# Side-chain swaps in a minibinder against a DUF4242 domain-containing protein

The target is a DUF4242 domain-containing protein from the PVC group.

Target sequence: MKAMAKFMCTHTLPAGKFSADQLRQFAQAAQQDPAVKGYRSFANLAEGKAVCVMEAANKDAVAAWFQKMGMPFDSITKVELEGERGTIQTA

Starting binder sequence: SEKRKKILIKLSKIQLKKLKKAKTAEDIKKIAHILIPILEKYKEPGDEIVFNMIGLVKQVLKLIDSVDDLEDLKNYFINKLEINIKKKANS

Folding the sequences together gives this model.
């Protein structure tokens, strides 16, 4: 099908003001979107820090989705490699 | 274009100056509602900075009525807006 890449997205959110339910809503919306899918997210909402790995055809699709959903970001970076429990593999 | 970039920066700086003087949630909302159509008008394909600014303004509007500390949210908005305006000027 259409080739998808992973994009590591970093976010600084207003500390303590962004709720877990809001994050769940973003995750659900991403899974229903025709252009992006959520792969994995990590967050500490008390500190206002989040990292979301999104799947999409290109970086512009991820940025457009964040704009649509009202989610500002610090960076969107294509993922080349990923590691899990000591194993590194091509993403 | 360079002309459109200069206009966007000028208009955004006017709103940033107003934001620094804002005292109420209503003041901040008015600024946000002025910023969105400006950003949408000057948004171009692939312009991650403008996409990010739209996302930022939408996020502030989602949070503004439920935050404990309005001043804290305002300072977050000011800081992120300053960063994005500087990035846009240097793009």

Nothing here has been assayed: every structure and every effect on binding is a model's prediction.

Candidate 1. The binder receives tryptophan in place of Phe51, isoleucine in place of Lys58, tryptophan in place of Leu63 and methionine in place of Tyr76. Predicted affinity is far lower than for the starting design. Originally, Phe51 lies against the target's Ala63, Ala64 and Gln67, and Leu63 against its Pro14 and Lys17, while Lys58 and Tyr76 hydrogen-bond to its backbone at Gln67 and Thr12, respectively. Isoleucine and methionine side chains cannot donate those bonds, but no reliable complex emerges and no single swap can be blamed.

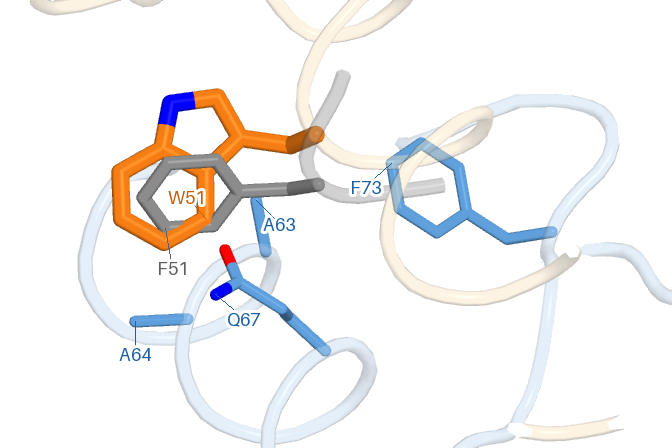
Tryptophan (orange) in place of Phe51 (gray), with the target's Ala63, Ala64, Gln67 and Phe73 in blue. Throughout, dashed lines are the polar contacts of just the one model drawn; the discussion ignores those that don't recur across predictions.

Candidate 2. Lysine in place of Gly46, in a binder loop, is predicted to impair binding. The glycine only grazes the target's Asp60, and the lysine finds no lasting partner despite the nearby acid. The binder shifts: among other changes, its Phe51 trades the target's Ala63 and Ala64 for Phe66, and its Ile54 leaves the target's Gln67. The loop may depend on glycine's unusual backbone freedom.

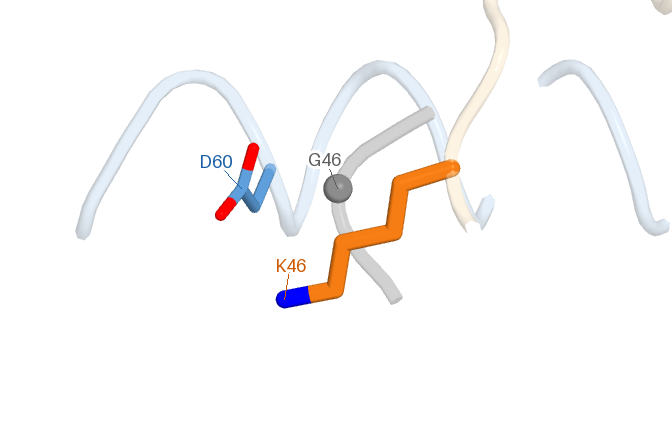
Lysine in place of Gly46, with the target's Asp60.

Candidate 3. With methionine in place of Ile54 on the binder's third helix, the predicted effect is negative. Both side chains rest on the target's Gln67, so the local contacts do not explain the result. Farther away, the binder's Leu73 loses touch with the target's Lys17.

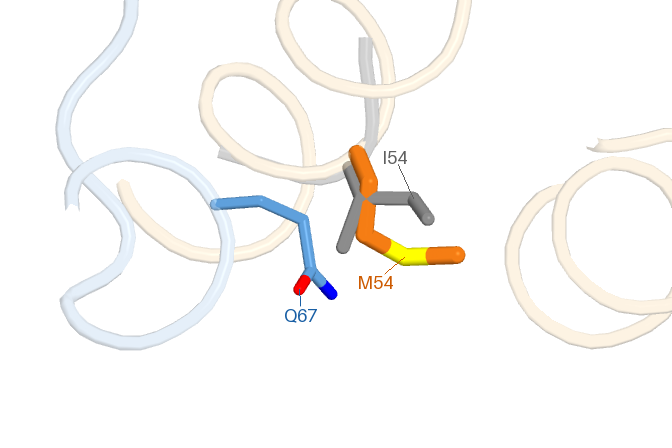
Methionine in place of Ile54, with the target's Gln67.

Candidate 4. Aspartate in place of Val67, in the loop after the binder's third helix, is predicted to be tolerated, without a gain that would carry it forward. Valine leans on the target's Lys17. Aspartate could in principle pair with that lysine, yet it makes no stable target contact, and the binder's Asp72 loses its own salt bridge to Lys17. These contacts appear to contribute little.

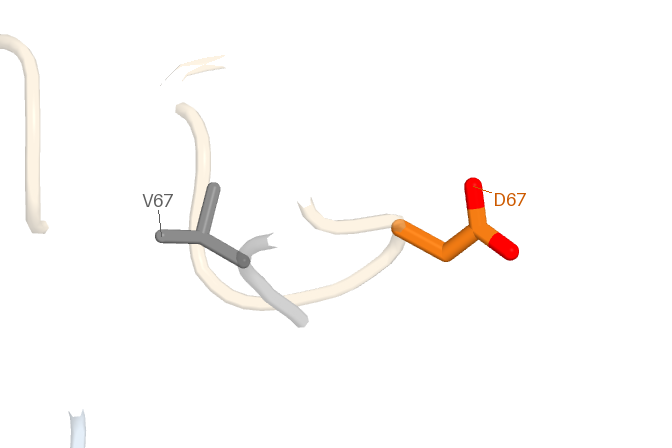
Aspartate in place of Val67, with the old binder overlaid on the new pose and no target residue near enough to draw.

Candidate 5. This candidate combines lysine in place of Leu11, aspartate in place of Glu48, aspartate in place of Phe51 and asparagine in place of Gly55. The set is predicted to be severely damaging, and the binder can no longer be placed with confidence. Leu11 lies off the interface, but Glu48 forms a salt bridge with the target's Lys59, Phe51 covers part of a target helix, and Gly55 sits close to the target's loop from Gly70 to Pro72. A shorter reach, a buried charge or crowding could each contribute.

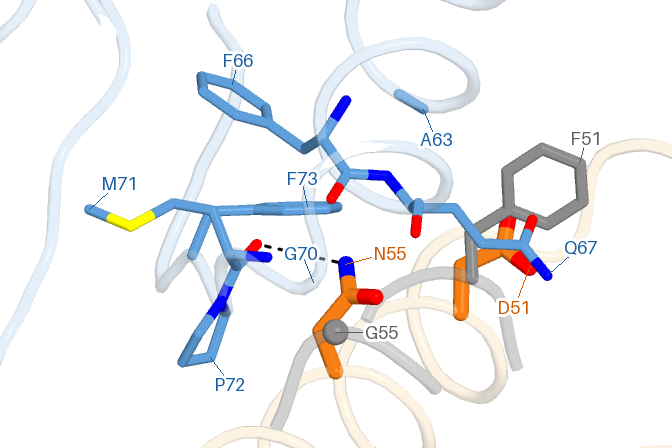
Asparagine in place of Gly55 and aspartate in place of Phe51, with target residues including Ala63, Gln67 and Gly70 to Phe73.

Candidate 6. Tyrosine in place of Lys58, on the binder's third helix, gives a lower predicted affinity. The lysine lies across the target's Gly70 and hydrogen-bonds to the backbone of its Gln67. A rigid ring may be unable to reproduce that arrangement, though the modelled complex is too uncertain to show what tyrosine does.

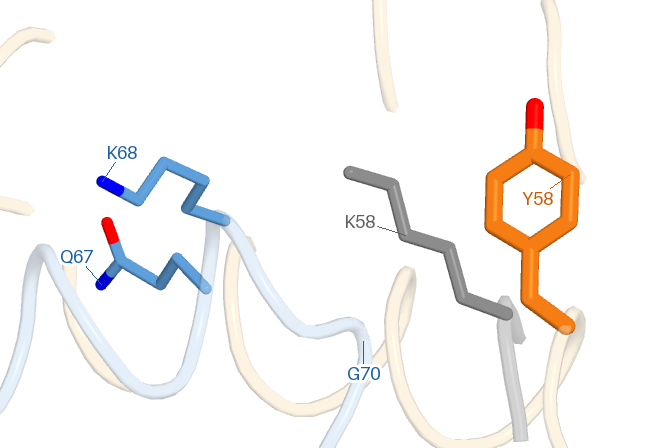
Tyrosine in place of Lys58, with the target's Gln67, Lys68 and Gly70.

Candidate 7. Alanine in place of Phe51, on the same helix, is predicted to improve binding, and this becomes the best design so far. Phenylalanine touches the target's Ala63, Ala64 and Gln67, whereas alanine keeps only Gln67. The binder's Lys43 now reaches Gln67 too, while its Asn52 loses the target's Pro72. A smaller side chain may let the two proteins settle together more comfortably, even though it touches less itself.

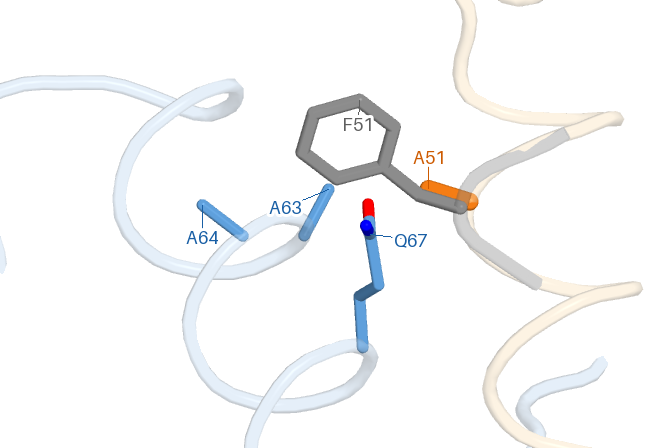
Alanine in place of Phe51, with the target's Ala63, Ala64 and Gln67.

Candidate 8. The Ala51 design next takes leucine in place of Lys62, and the predicted effect is negative. From the third helix, lysine donates a hydrogen bond to the backbone of the target's Met69. Leucine has no side-chain donor and merely brushes the target's Phe26, probably a poor exchange. The binder's Glu48, Lys58 and Leu73 also lose some packing, although contacts form elsewhere.

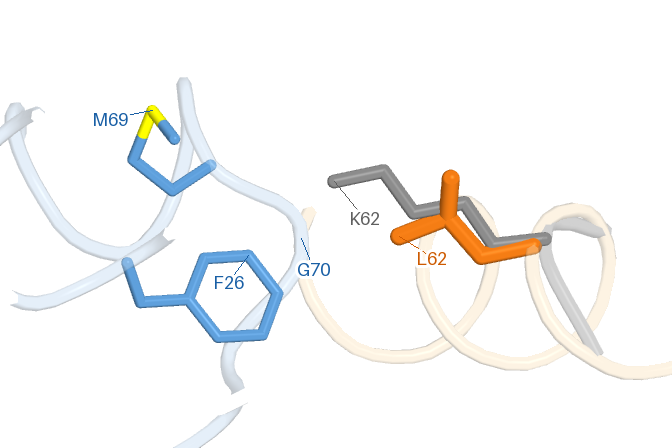
Leucine in place of Lys62, with the target's Phe26, Met69 and Gly70.

Candidate 9. With histidine in place of Leu56 in the binder's third helix, predicted affinity is much lower. Leucine offers a nonpolar surface to the ring of the target's Pro72. Histidine is flatter and more polar, and may suit neither that contact nor the binder's own packing. No dependable structure is available to distinguish these possibilities.

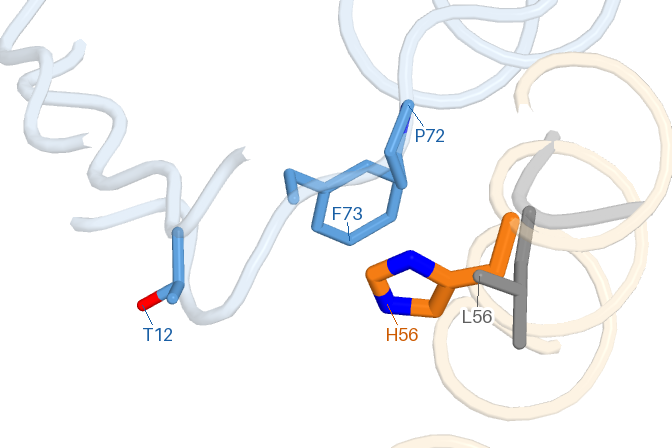
Histidine in place of Leu56, with the target's Thr12, Pro72 and Phe73.

Candidate 10. Glutamate in place of the binder's Gly55 is predicted to impair binding severely. Even without a side chain, glycine skims the target's Phe66, Gln67, Gly70, Met71 and Pro72, which suggests that space is tight. A long, charged residue would probably crowd this site and lose contact with water. The model settles on no clear binding arrangement.

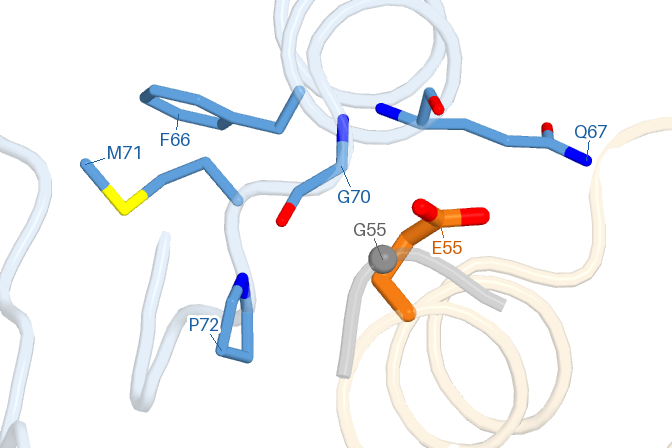
Glutamate in place of Gly55, with the target's Phe66, Gln67, Gly70, Met71 and Pro72.

Candidate 11. Aspartate in place of the binder's Ala51 has a strongly negative predicted effect. It keeps alanine's contact with the target's Gln67 and adds the target's Ala63, while the binder's Lys43 leaves Gln67. The likely cost is a carboxylate pressed against uncharged residues, with no salt bridge to repay the water it sheds.

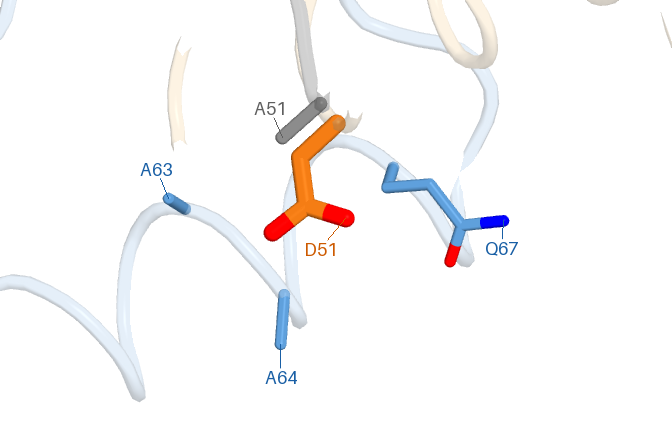
Aspartate in place of Ala51, with the target's Ala63, Ala64 and Gln67.

Candidate 12. On the binder's fourth helix, arginine in place of Leu73 is predicted to be very damaging. Leucine nestles against the target's Pro14 and Lys17. Arginine would bring extra length and a positive charge to a spot beside that lysine. This is a plausible cause, although its position cannot be modelled reliably.

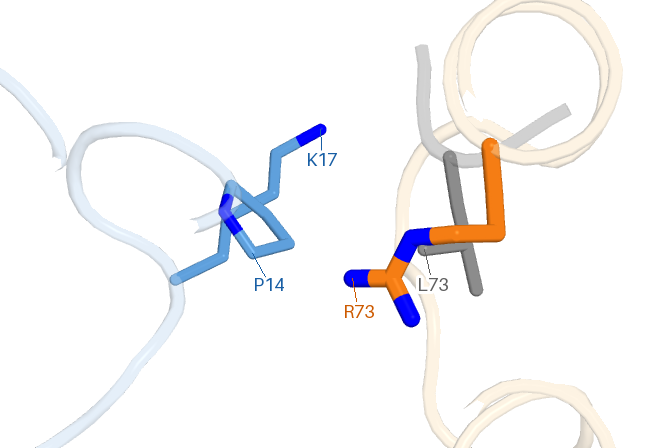
Arginine in place of Leu73, with the target's Pro14 and Lys17.

Candidate 13. Aspartate in place of Glu48, early in the binder's third helix, lowers predicted affinity. Glutamate forms a salt bridge with the target's Lys59 and rests on its Phe73. Aspartate, one methylene shorter, does neither: it touches the target's Ala63 and lies near the like-charged Asp60. The charge is unchanged, so reach appears to matter here.

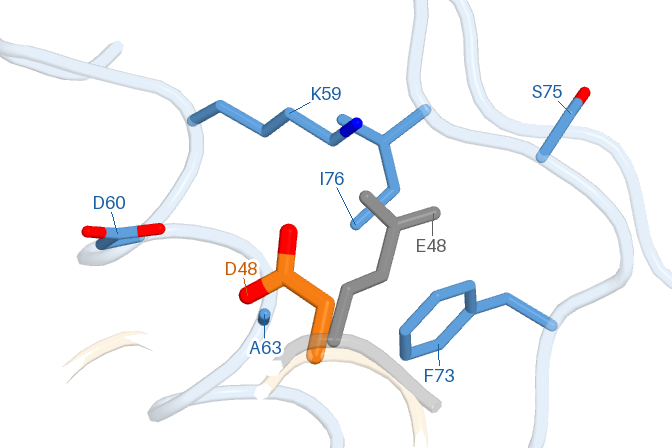
Aspartate in place of Glu48, with target residues including Lys59, Asp60, Ala63 and Phe73.

Candidate 14. The binder takes phenylalanine in place of Ala51, arginine in place of Lys62, glutamate in place of Asn79 and glutamate in place of Lys86. Together they are predicted to impair binding. Arginine keeps the backbone hydrogen bond to the target's Met69, adds another to its Gly70 and lies against its Phe26. Binder positions 79 and 86 have no persistent target contact before or after. Phenylalanine regains its old contacts and undoes the favorable swap of candidate 7, which may explain the decline, but arginine's own effect remains unknown.

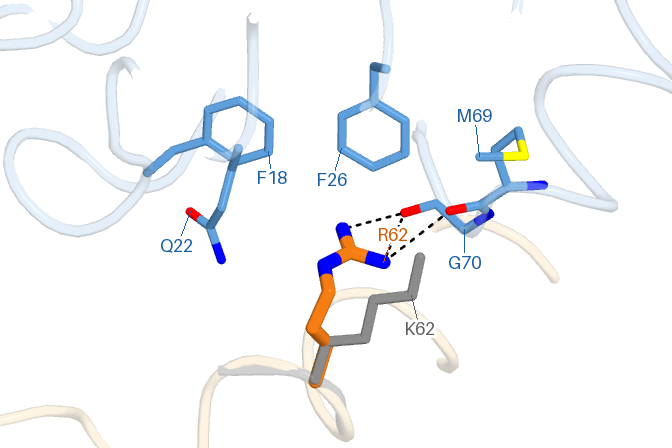
Arginine in place of Lys62, with the target's Phe18, Gln22, Phe26, Met69 and Gly70.

Candidate 15. With glutamine in place of the binder's Lys58, predicted affinity is far lower, and no trustworthy complex is obtained. Glutamine can donate hydrogen bonds, as lysine does to the backbone of the target's Gln67, but it is shorter and neutral. Taken with the tyrosine result, this suggests that the site favors lysine's combination of length, flexibility and charge.

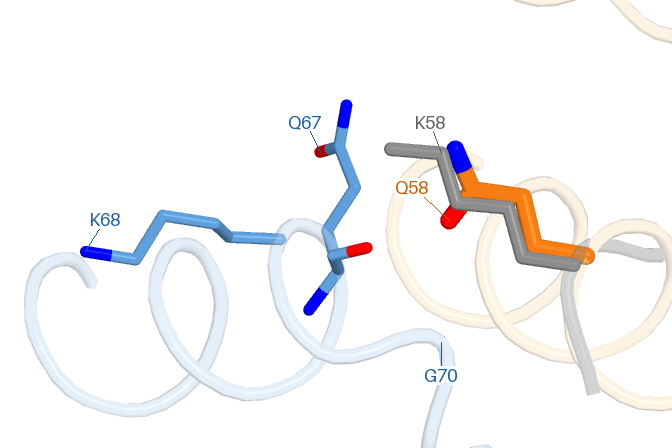
Glutamine in place of Lys58, with the target's Gln67, Lys68 and Gly70.

Candidate 16. Arginine in place of Lys80, on the binder's fourth helix, is predicted to be highly advantageous, and it joins Ala51 in the best design so far. Arginine preserves lysine's salt bridge to the target's Asp74 and also lies against its Thr12. The broad guanidinium group may help it engage both strand residues at once. Elsewhere, the binder's Glu48, Ala51 and Gln59 gain packing against the target's Lys59, Phe73 and Phe18, respectively, while its Leu56 loses the target's Pro72.

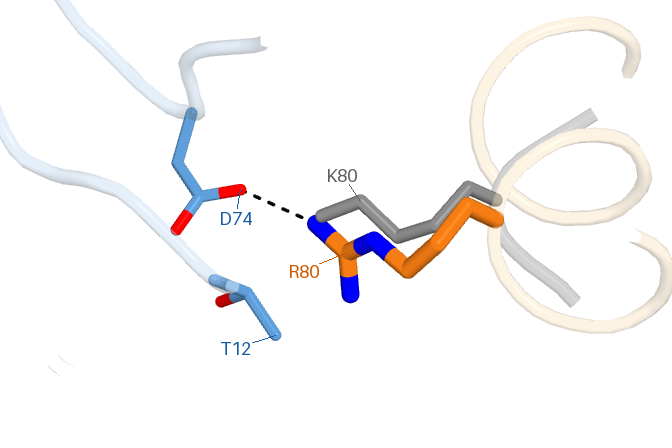
Arginine in place of Lys80, with the target's Thr12 and Asp74.

Candidate 17. Threonine in place of the binder's Val67 leaves predicted affinity about the same, so valine stays. Threonine has a similar shape but is more polar, and the contact with the target's Lys17 becomes marginal. The binder's Gln59 gains a hydrogen bond to the target backbone at Gly70. As with aspartate, little seems to depend on this loop side chain.

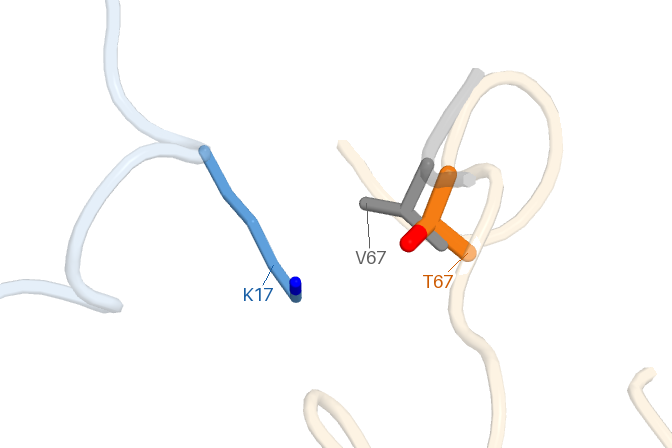
Threonine in place of Val67, with the target's Lys17.

Candidate 18. This candidate carries asparagine in place of His33, alanine in place of Gly55, threonine in place of Val57 and leucine in place of Gln59. The predicted effect is positive, and all four enter the best design so far. Alanine fits against the target's Gly70, Met71 and Pro72, which glycine only skims. Leucine keeps glutamine's contacts with the target's Phe18 and Pro72 and adds its Pro14. Binder positions 33 and 57 stay off the interface, and Glu48 and Ala51 give up the packing gained in candidate 16. Better nonpolar fit at 55 and 59 is a reasonable explanation, but none of these swaps is tested alone.

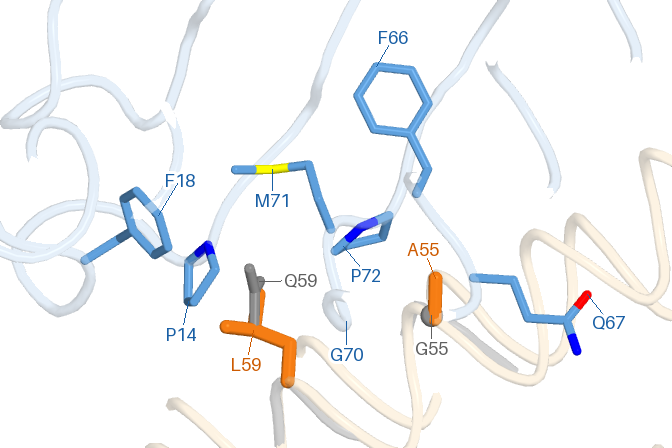
Leucine in place of Gln59 and alanine in place of Gly55, with target residues including Pro14, Phe18, Gly70, Met71 and Pro72.

Candidate 19. Serine in place of the binder's Ala51 has a neutral predicted effect, and alanine is retained. Serine keeps the packing against the target's Gln67 and adds a hydrogen bond to it. That bond may do little more than replace the ones both groups would otherwise make with water.

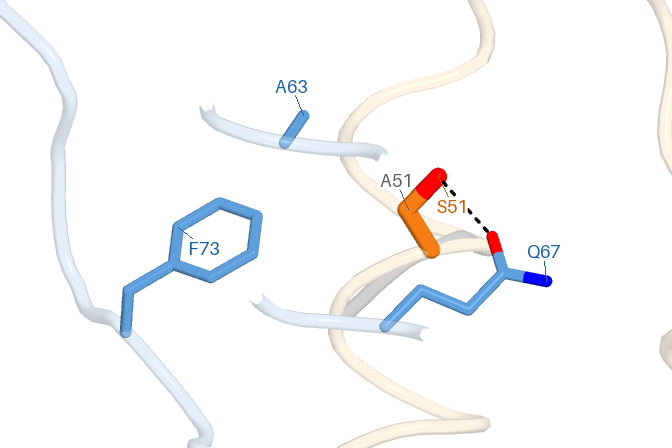
Serine in place of Ala51, with the target's Ala63, Gln67 and Phe73.

The best design overall is candidate 18, whose predicted affinity is far higher than that of the starting design and whose interface is modelled with confidence. It differs from the start by Asn33, Ala51, Ala55, Thr57, Leu59 and Arg80.

Final binder sequence: SEKRKKILIKLSKIQLKKLKKAKTAEDIKKIANILIPILEKYKEPGDEIVANMIALTKLVLKLIDSVDDLEDLKNYFINRLEINIKKKANS

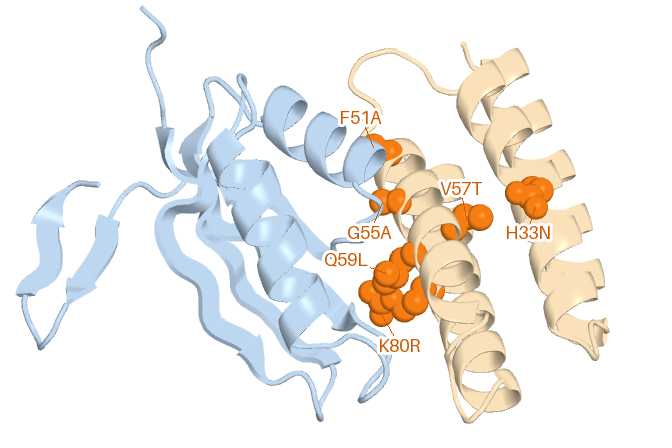
The whole final complex, with the target in pale blue, the binder in pale orange and the side chains that differ from the start as orange spheres.

Against this target, the predictions favor a binder whose third and fourth helices present a close-fitting nonpolar center. Leucines at binder positions 56, 59, 63 and 73 cover the target's Pro14, Lys17, Phe18 and Pro72, and the binder's Tyr76 lies along the target's Thr12 to Pro14. Position 51 does best with a small, uncharged residue, alanine or serine. Position 55 also appears to need a small residue, and alanine there is favored as part of a set that includes Leu59.

Around that center, the predictions favor polar side chains that reach their partners. Arginine at binder position 80, meeting the target's Asp74 and Thr12, gives the largest predicted gain of any single swap. Glutamate at 48 pairs with the target's Lys59, while asparagine at 52 and lysines at 58 and 62 bond to the target backbone at Phe73, Gln67 and Met69, respectively. Loop position 67 accepts some variation, whereas Gly46 and Ile54 fare better than the replacements tried. The swaps to avoid are those that put an acid at 51 or 55, bring polar or charged groups to 56 or 73, shorten the acid at 48, or give up the long, positively charged donors at 58 and 62.